Designing a nanobody against a CobE/GbiG C-terminal domain-containing protein

The target was a CobE/GbiG C-terminal domain-containing protein from Alphaproteobacteria, and the sequence used may be only one domain of it. The binder was a nanobody, a single antibody domain that reaches its target mainly through three loops, CDR1, CDR2 and CDR3. Structures and binding outcomes alike came from a computer model; none was measured, so each is best read as a reasonable guess.

Target sequence: MIAGIGFKSTVTITSFNELFESYIKRYSAFTVATSKEKAINAVFLKFVSTNHLKLVQIEEDAIYNIITPTVSHLSKKFKNVGSFCEAAALAAGGSASKIICERKISSDRLATIAIAETDGD
Starting nanobody: QVQLQESGGGLVQAGGSLRLSCAASGSIYSIDLAGWYRQAPGKQREFVAISYWDTLLYAGSVKGRFTISRDNAKNTVYLQMNSLEPEDTAVYYCNVYKGGVDYWGQGTQVTVSA

A model of the two together, with the target as the first chain:
């Protein structure tokens, strides 16, 4: 199980702790994935360290290539929290992975999560 | 309380190498999340490298040239800096996060001459 995580720059530890209690623990998704750019965020790193989570960093281009069901102007410059977490979970899970928990958002709307089941070949 | 001591800085010619060390002392018995930051004159402190267990994160400007590592038996974090450029000139700070607390070193000067 892999948790794809997205968040705004204003995210707090409370945002992440809510997603941990509500989804990461429930699905036993103790591997978390996000983009290389987001992975350097101090609040996020402290959250993963405190909860002993495994961290997978995903190339930005890999994430955006997964999120192409529409022809919207989705680019790195305009990418926000949202379908990003589903793409991150799938990129980390590989070609056989599937979403088993669709995008959820924290009560403060600062962080998102999706859970992918990994089905290795 | 925990104290961090950086060492290994100095003056080096462009293209040269340096190895920075950050030794943790006090009540820390393991290092899970640690990193290196740097601050050039007139600039804000910037991220260089982070180690979180077996996950290593690098600033784009140093990727492929710098390597972060650690020795938990010695409670020490290292930064191997190869192919140094004048733009790498800065005070380098180590950071350790443990028990909800950030610990920072005093800094070590790295100067890269053309």
């Amino acid at each position: 199980m892999i948790a794809g995580i997205g968040f705004k720059s204003t995210v707090t530890i409370t945002s992440f702790n809510e997603l941990f209690e509500s989804y990461i623990k429930r699905y036993s998704a103790f591997t978390v994935a996000t983009s290389k750019e987001k992975a350097i965020n101090a609040v996020f790193l402290k959250f993963v360290s405190t909860n002993h989570l495994k961290l997978v960093q995903i190339e930005e281009d890999a994430i955006y290539n997964i999120i192409t069901p529409t022809v919207s102007h989705l680019s790195k410059k305009f990418k926000n929290v949202g379908s990003f977490c589903e793409a991150a979970a799938l990129a980390a899970g590989g070609s056989a992975s599937k979403i088993i928990c669709e995008r959820k958002i924290s009560s403060d709307r600062l962080a998102t999560i999706a859970i992918a089941e990994t089905d290795g070949d | 309380q925990v104290q961090l001591q950086e060492s290994g800085g100095g003056l080096v010619q462009a293209g040269g190498s340096l190895r920075l060390s950050c030794a943790a002392s006090g009540s820390i018995y393991s290092i899970d999340l640690a990193g290196w930051y740097r601050q050039a004159p007139g600039k804000q402190r910037e991220f260089v490298a982070i180690s979180y267990w077996d996950t290593l994160l690098y600033a784009g400007s140093v990727k492929g040239r710098f390597t972060i590592s650690r020795d938990n038996a010695k409670n020490t974090v290292y930064l191997q800096m190869n192919s140094l450029e004048p733009e790498d000139t800065a005070v380098y700070y180590c950071n350790v996060y443990k028990g909800g607390v950030d610990y920072w070193g005093q800094g070590t000067q790295v100067t890269v001459s053309a």

Residues are numbered sequentially along each chain as shown. The site on the target combined a helical stretch (A39, I40, A42, L45, K46, V48, S49, T50), a strand (K54, L55, Q57) and nearby loop residues (K36, H52, L53). It therefore offered greasy patches, exposed backbone and positive charge.

In the starting model, CDR2 of the binder did much of the work. The side chain of Y52 hydrogen-bonded to the backbone of target V48 and L53, T55 did the same to the backbone of L55, and the backbone of L56 bonded to Q57. Binder L57 sat against A39, I40, L45 and Q57, while I50 touched L45. From CDR1, L33 lay on L45 and S49. From CDR3, Y97 covered K46 and D102 formed a salt bridge with it. In the framework, F47 met I40, and K63 sat close to K36, a pair of like charges. In each round, mutations were made to the best design so far, the incumbent.

The first round combined Y52T and L57W, both in CDR2. The double variant was predicted to bind the target far worse, and the starting design remained the incumbent. Y52 had supplied two hydrogen bonds and broad contact with V48, S49, L53 and L55, and L57 had filled a greasy patch. With both replaced, the model no longer settled on a reliable placement. Threonine is much smaller than tyrosine and tryptophan much bulkier than leucine, so either change could have been at fault; the pair cannot be separated.

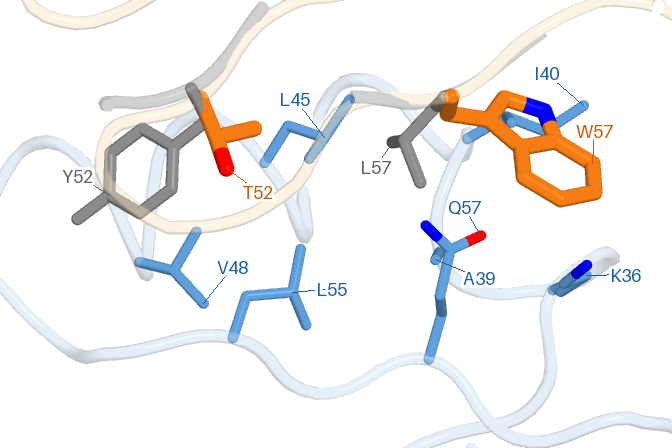
Close-up of Y52T and L57W, with the old side chains gray, the new ones orange and the target's residues blue, including A39, I40, L45, V48, L55 and Q57. These views use one predicted model apiece and draw its polar contacts as dashes; the discussion ignores those that don't recur across predictions.

The second round paired W53Q in CDR2 with Y97F in CDR3. Carrying both, the binder was predicted to form a stronger interaction than the incumbent's, and it became the new incumbent. W53 had made no lasting contact with the target; Q53 only brushed H52, L53, K54 and L55. At 97, the ring stayed on K46 and also reached S49. Exchanging an unused greasy side chain for a polar one may have helped, but the two mutations arrived together and the credit stays open.

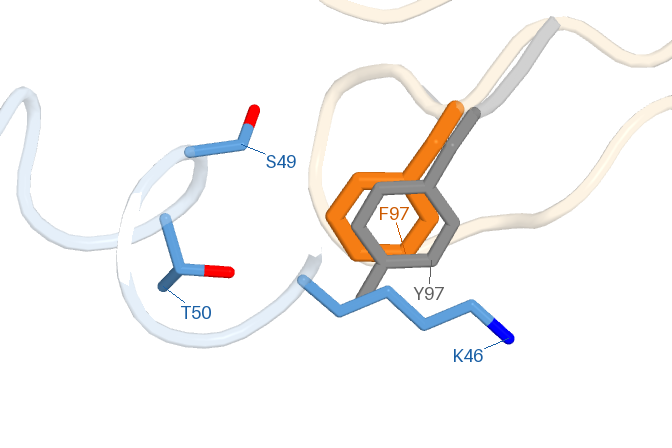
Close-up of Y97F, with target residues K46, S49 and T50.

Next, the binder was changed by D54E in CDR2. What followed for predicted binding was no clear net effect, and the incumbent kept D54. Neither the aspartate nor the glutamate held any steady contact with the target. Both are negatively charged and differ only modestly in length, which fits the flat result.

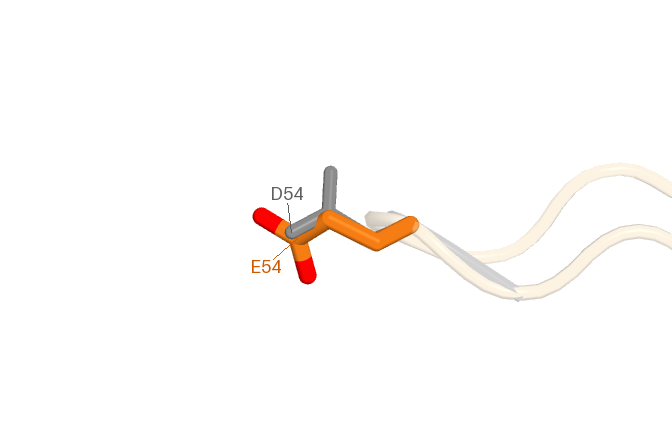
Close-up of D54E, with no target residue close enough to be drawn.

The fourth round tried I50V, also in CDR2. Upon this mutation, the complex was predicted to form more readily, and V50 was carried forward. The isoleucine had rested on target L45, and so did the valine. Valine is slightly smaller and equally greasy, but the contacts themselves do not explain the gain.

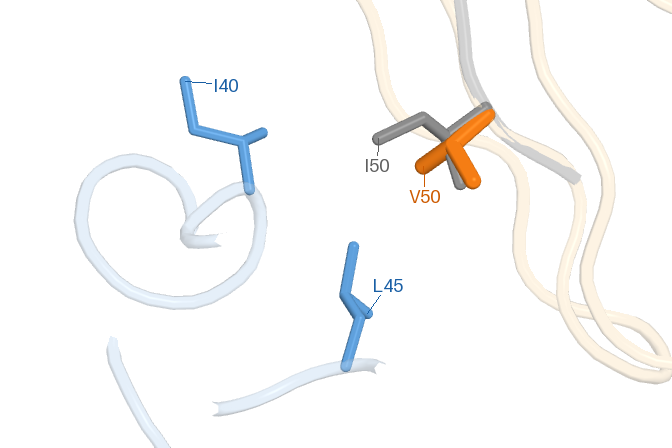
Close-up of I50V, with target residues I40 and L45.

In the fifth round came I31T, in CDR1. This variant was predicted to bind the target better, and it became the incumbent. I31 had no steady partner, whereas T31 made a hydrogen bond to S49 through its own backbone and lay against H52. Two greasy contacts loosened elsewhere: V50 with L45, and L57 with I40. A small polar side chain probably suits the neighborhood of S49 and H52 better than a greasy one, and the new contacts seem to have outweighed the losses.

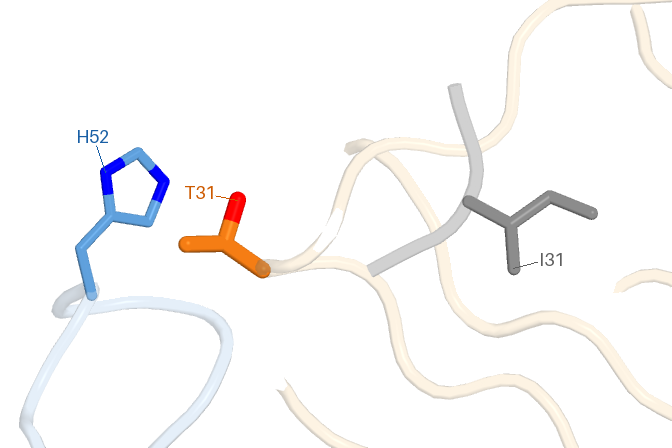
Close-up of I31T, with target residue H52.

The sixth round tested L33I in CDR1. Carrying it, the binder was predicted to form a far weaker interaction than the incumbent's, so L33 stayed. Yet the leucine had covered L45, K46 and S49, and the isoleucine covered the same three; L57 even regained I40. The two side chains are equally greasy and differ in shape, but the listed contacts do not show why that should matter so much.

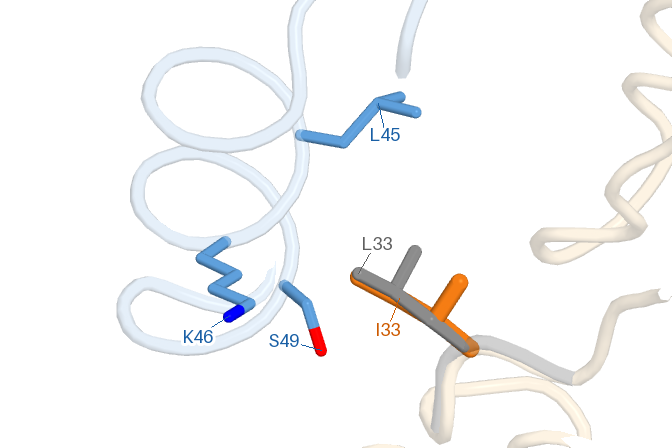
Close-up of L33I, with target residues L45, K46 and S49.

In the seventh round the binder was changed by F97L in CDR3. What followed was a large predicted impairment, and F97 was retained. The phenylalanine had covered both K46 and S49; the leucine kept only K46. The disturbance spread, as L33 lost its contact with K46 and D102 lost its salt bridge to that lysine, while Y52 gained contact with L53. Leucine is greasy but has no aromatic ring, which suggests that the ring was what counted here.

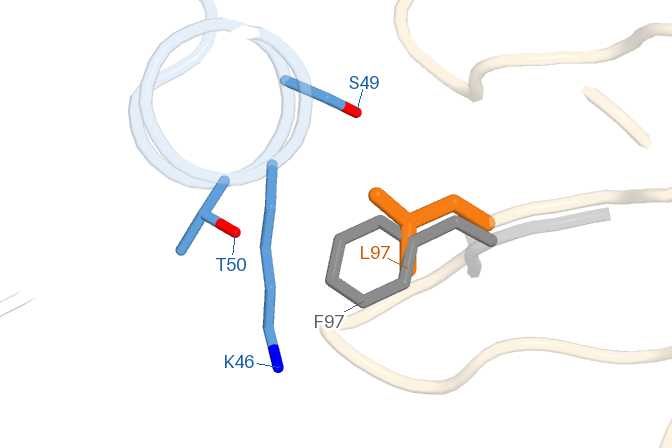
Close-up of F97L, with target residues K46, S49 and T50.

The eighth round placed tyrosine at the same position, F97Y. Upon this change, the complex was predicted to form about as readily, and the incumbent stood. Y97 kept its ring on K46 but gave up S49. Retaining an aromatic ring may account for the small effect. The result also hints that Y97F was not the main source of the second round's gain, although the rest of the binder had changed since then.

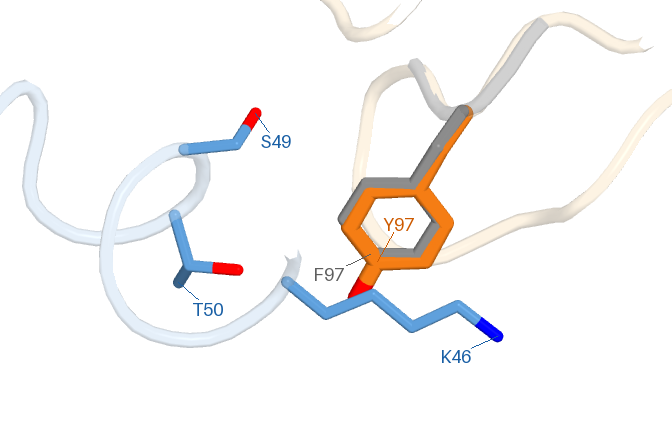
Close-up of F97Y, with target residues K46, S49 and T50.

The ninth round combined L33I with Y58W in CDR2. The variant was predicted to bind far worse, and neither mutation was kept. I33 again covered L45, K46 and S49. Y58 had only grazed I40, and W58 lost even that, while T55 gained contact with L55 and L57 with I40. Since L33I alone had already been heavily penalized, it could account for this result, leaving the effect of Y58W unknown.

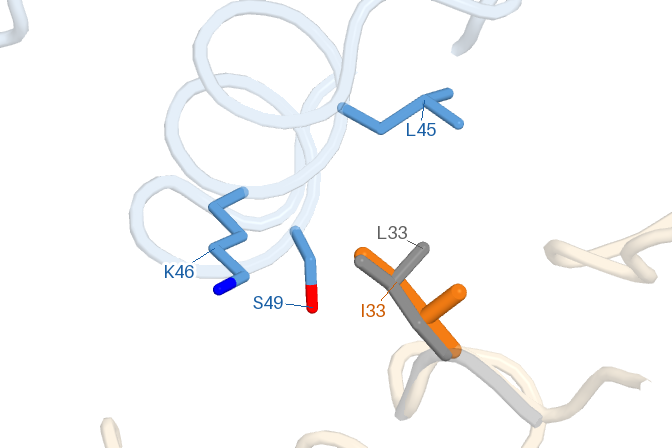
Close-up of L33I, with target residues L45, K46 and S49.

Round ten returned to CDR1 with T31L. Carrying it, the binder was predicted to form a weaker interaction than the incumbent's, and T31 stayed. The leucine lost both the backbone hydrogen bond to S49 and the contact with H52. Its neighbor D32 picked up a hydrogen bond to S49, apparently without making up the difference. As with the original isoleucine, a larger greasy side chain seemed a poor match for this polar corner.

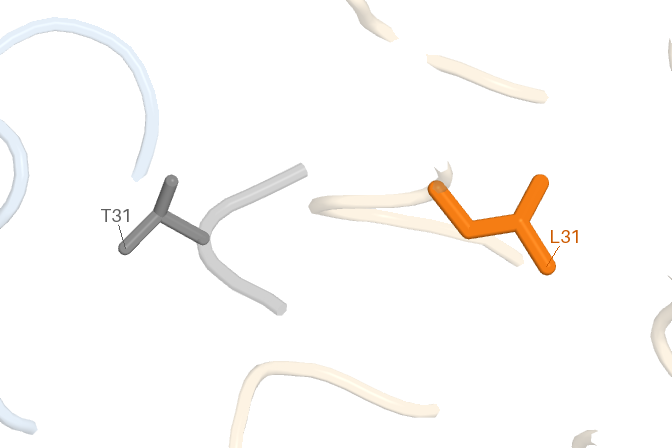
Close-up of T31L, with no target residue close enough to be drawn.

In round eleven the binder was changed by F97W. The predicted consequence was no clear net effect, and F97 remained. The tryptophan rested on K46 but not S49, while Y52 gained contact with L53. The larger ring was tolerated, in line with aromatic character being the important feature at 97.

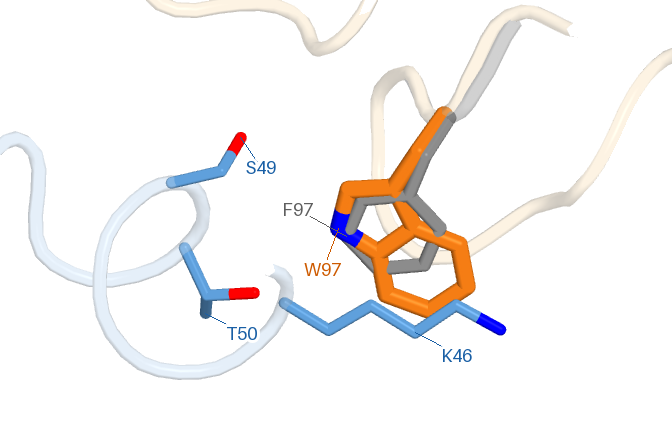
Close-up of F97W, with target residues K46, S49 and T50.

Round twelve joined D32E in CDR1 to F97P in CDR3. Upon these mutations, the complex was predicted to form far less readily, and both were dropped. D32 had merely grazed S49, whereas F97 had covered K46 and S49; in the double variant the model gave no dependable placement for either replacement. Proline has no aromatic ring, so F97P is a plausible culprit, but D32E was never tested alone.

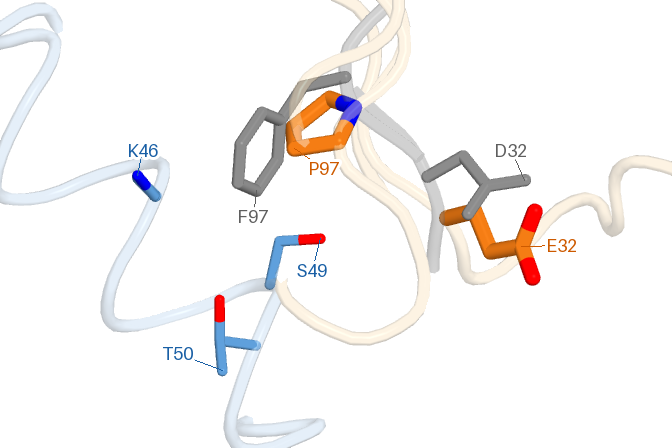
Close-up of D32E and F97P, with target residues K46, S49 and T50.

Round thirteen tested D32L by itself. This variant was predicted to bind the target worse, and D32 was kept. The leucine lost the slight touch on S49, and the neighboring T31 lost both its backbone hydrogen bond to S49 and its contact with H52. Replacing a charged side chain with a greasy one probably suited this polar surrounding poorly, with much of the visible change appearing at T31.

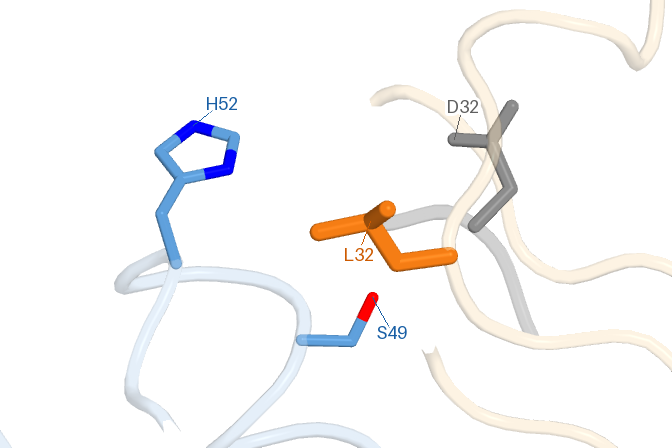
Close-up of D32L, with target residues S49 and H52.

Round fourteen combined Y58R with F97W. Carrying both, the binder was predicted to form an interaction that roughly matched the incumbent's, so no change was adopted. R58 grazed I40 just as the tyrosine had. W97 covered K46 and hydrogen-bonded to T50, though it lost S49, and L57 regained I40. F97W alone had also been neutral, so Y58R appeared to cost little, as might be expected where contact was so slight.

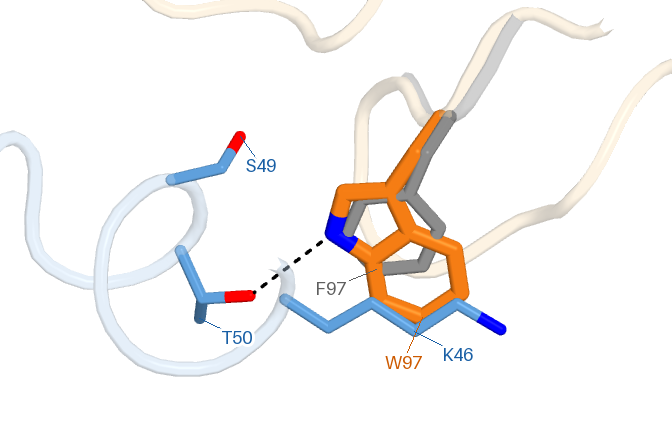
Close-up of F97W, with target residues K46, S49 and T50.

In round fifteen the binder was changed by V50I, restoring the original residue. What followed was no clear net effect on predicted binding, and V50 stayed. The isoleucine rested more firmly on L45 than the valine, which had only grazed it, and L57 regained I40. These added contacts brought no evident benefit. Both side chains are greasy and similar in size, so any preference for valine looks dependent on the rest of the binder.

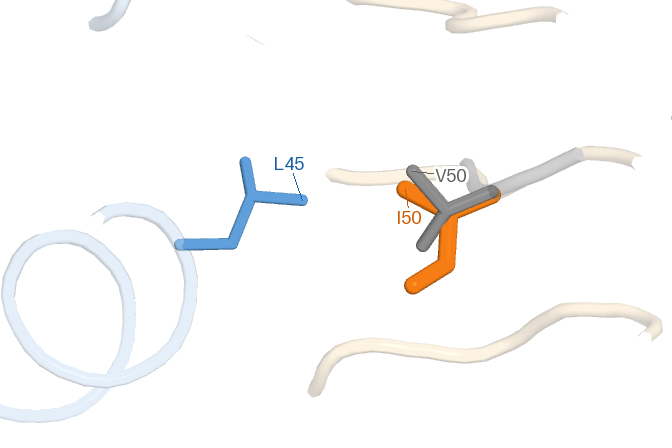
Close-up of V50I, with target residue L45.

Round sixteen tried D102I in CDR3. Upon this mutation, the complex was predicted to form far less readily, and D102 was retained. The aspartate had made a salt bridge with K46; with isoleucine, the model found no trustworthy placement. The likely reason is charge, since isoleucine has none with which to pair with the lysine.

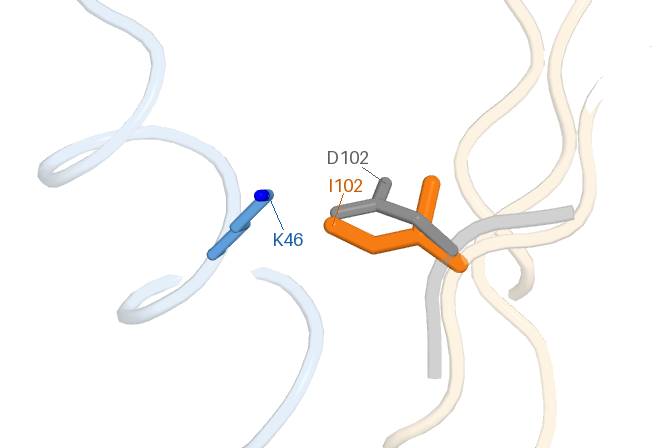
Close-up of D102I, with target residue K46.

The best design was therefore the incumbent from round five, carrying W53Q, Y97F, I50V and I31T. It was predicted to bind far better than the starting nanobody.

Final nanobody: QVQLQESGGGLVQAGGSLRLSCAASGSIYSTDLAGWYRQAPGKQREFVAVSYQDTLLYAGSVKGRFTISRDNAKNTVYLQMNSLEPEDTAVYYCNVFKGGVDYWGQGTQVTVSA

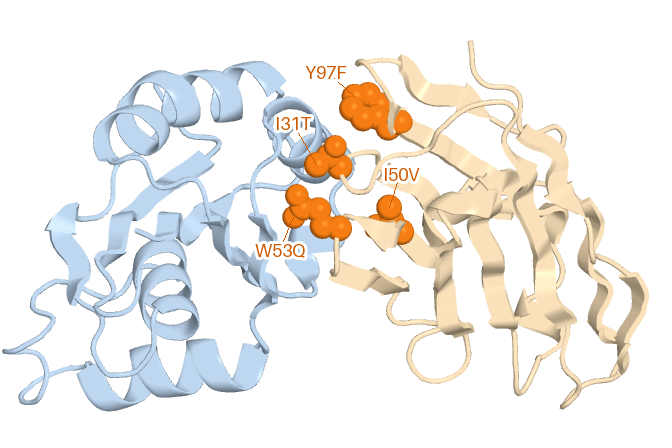
The whole final complex, with the target pale blue, the binder pale orange and the side chains that differ from the start shown as orange spheres.

Taken together, the predictions favor a binder that treats target K46 as an anchor. They call for a negative charge at 102 and an aromatic ring at 97, where phenylalanine, tyrosine and tryptophan scored alike and leucine did poorly. Proline there also looks unwise, though it was tried only alongside D32E. At 33, leucine is favored over isoleucine, for reasons the contacts leave unclear. At 31, threonine is favored over isoleucine and leucine, and at 32 aspartate over leucine, so greasy side chains are best avoided along that edge near S49 and H52. Position 50 accepts a modest greasy residue, valine or isoleucine.

In CDR2, Y52 and L57 appear worth keeping for their hydrogen bonds and greasy contact, although they were changed only together. T55 and L56 add hydrogen bonds along the target's strand but were never tested. Glutamine at 53 came with a gain that cannot be assigned to it alone. Positions 54 and 58 touch the target little, and D54E and, apparently, Y58R were tolerated. Finally, binder K63 still sits near target K36; like charges tend to repel, so adding more positive charge there would be a poor bet.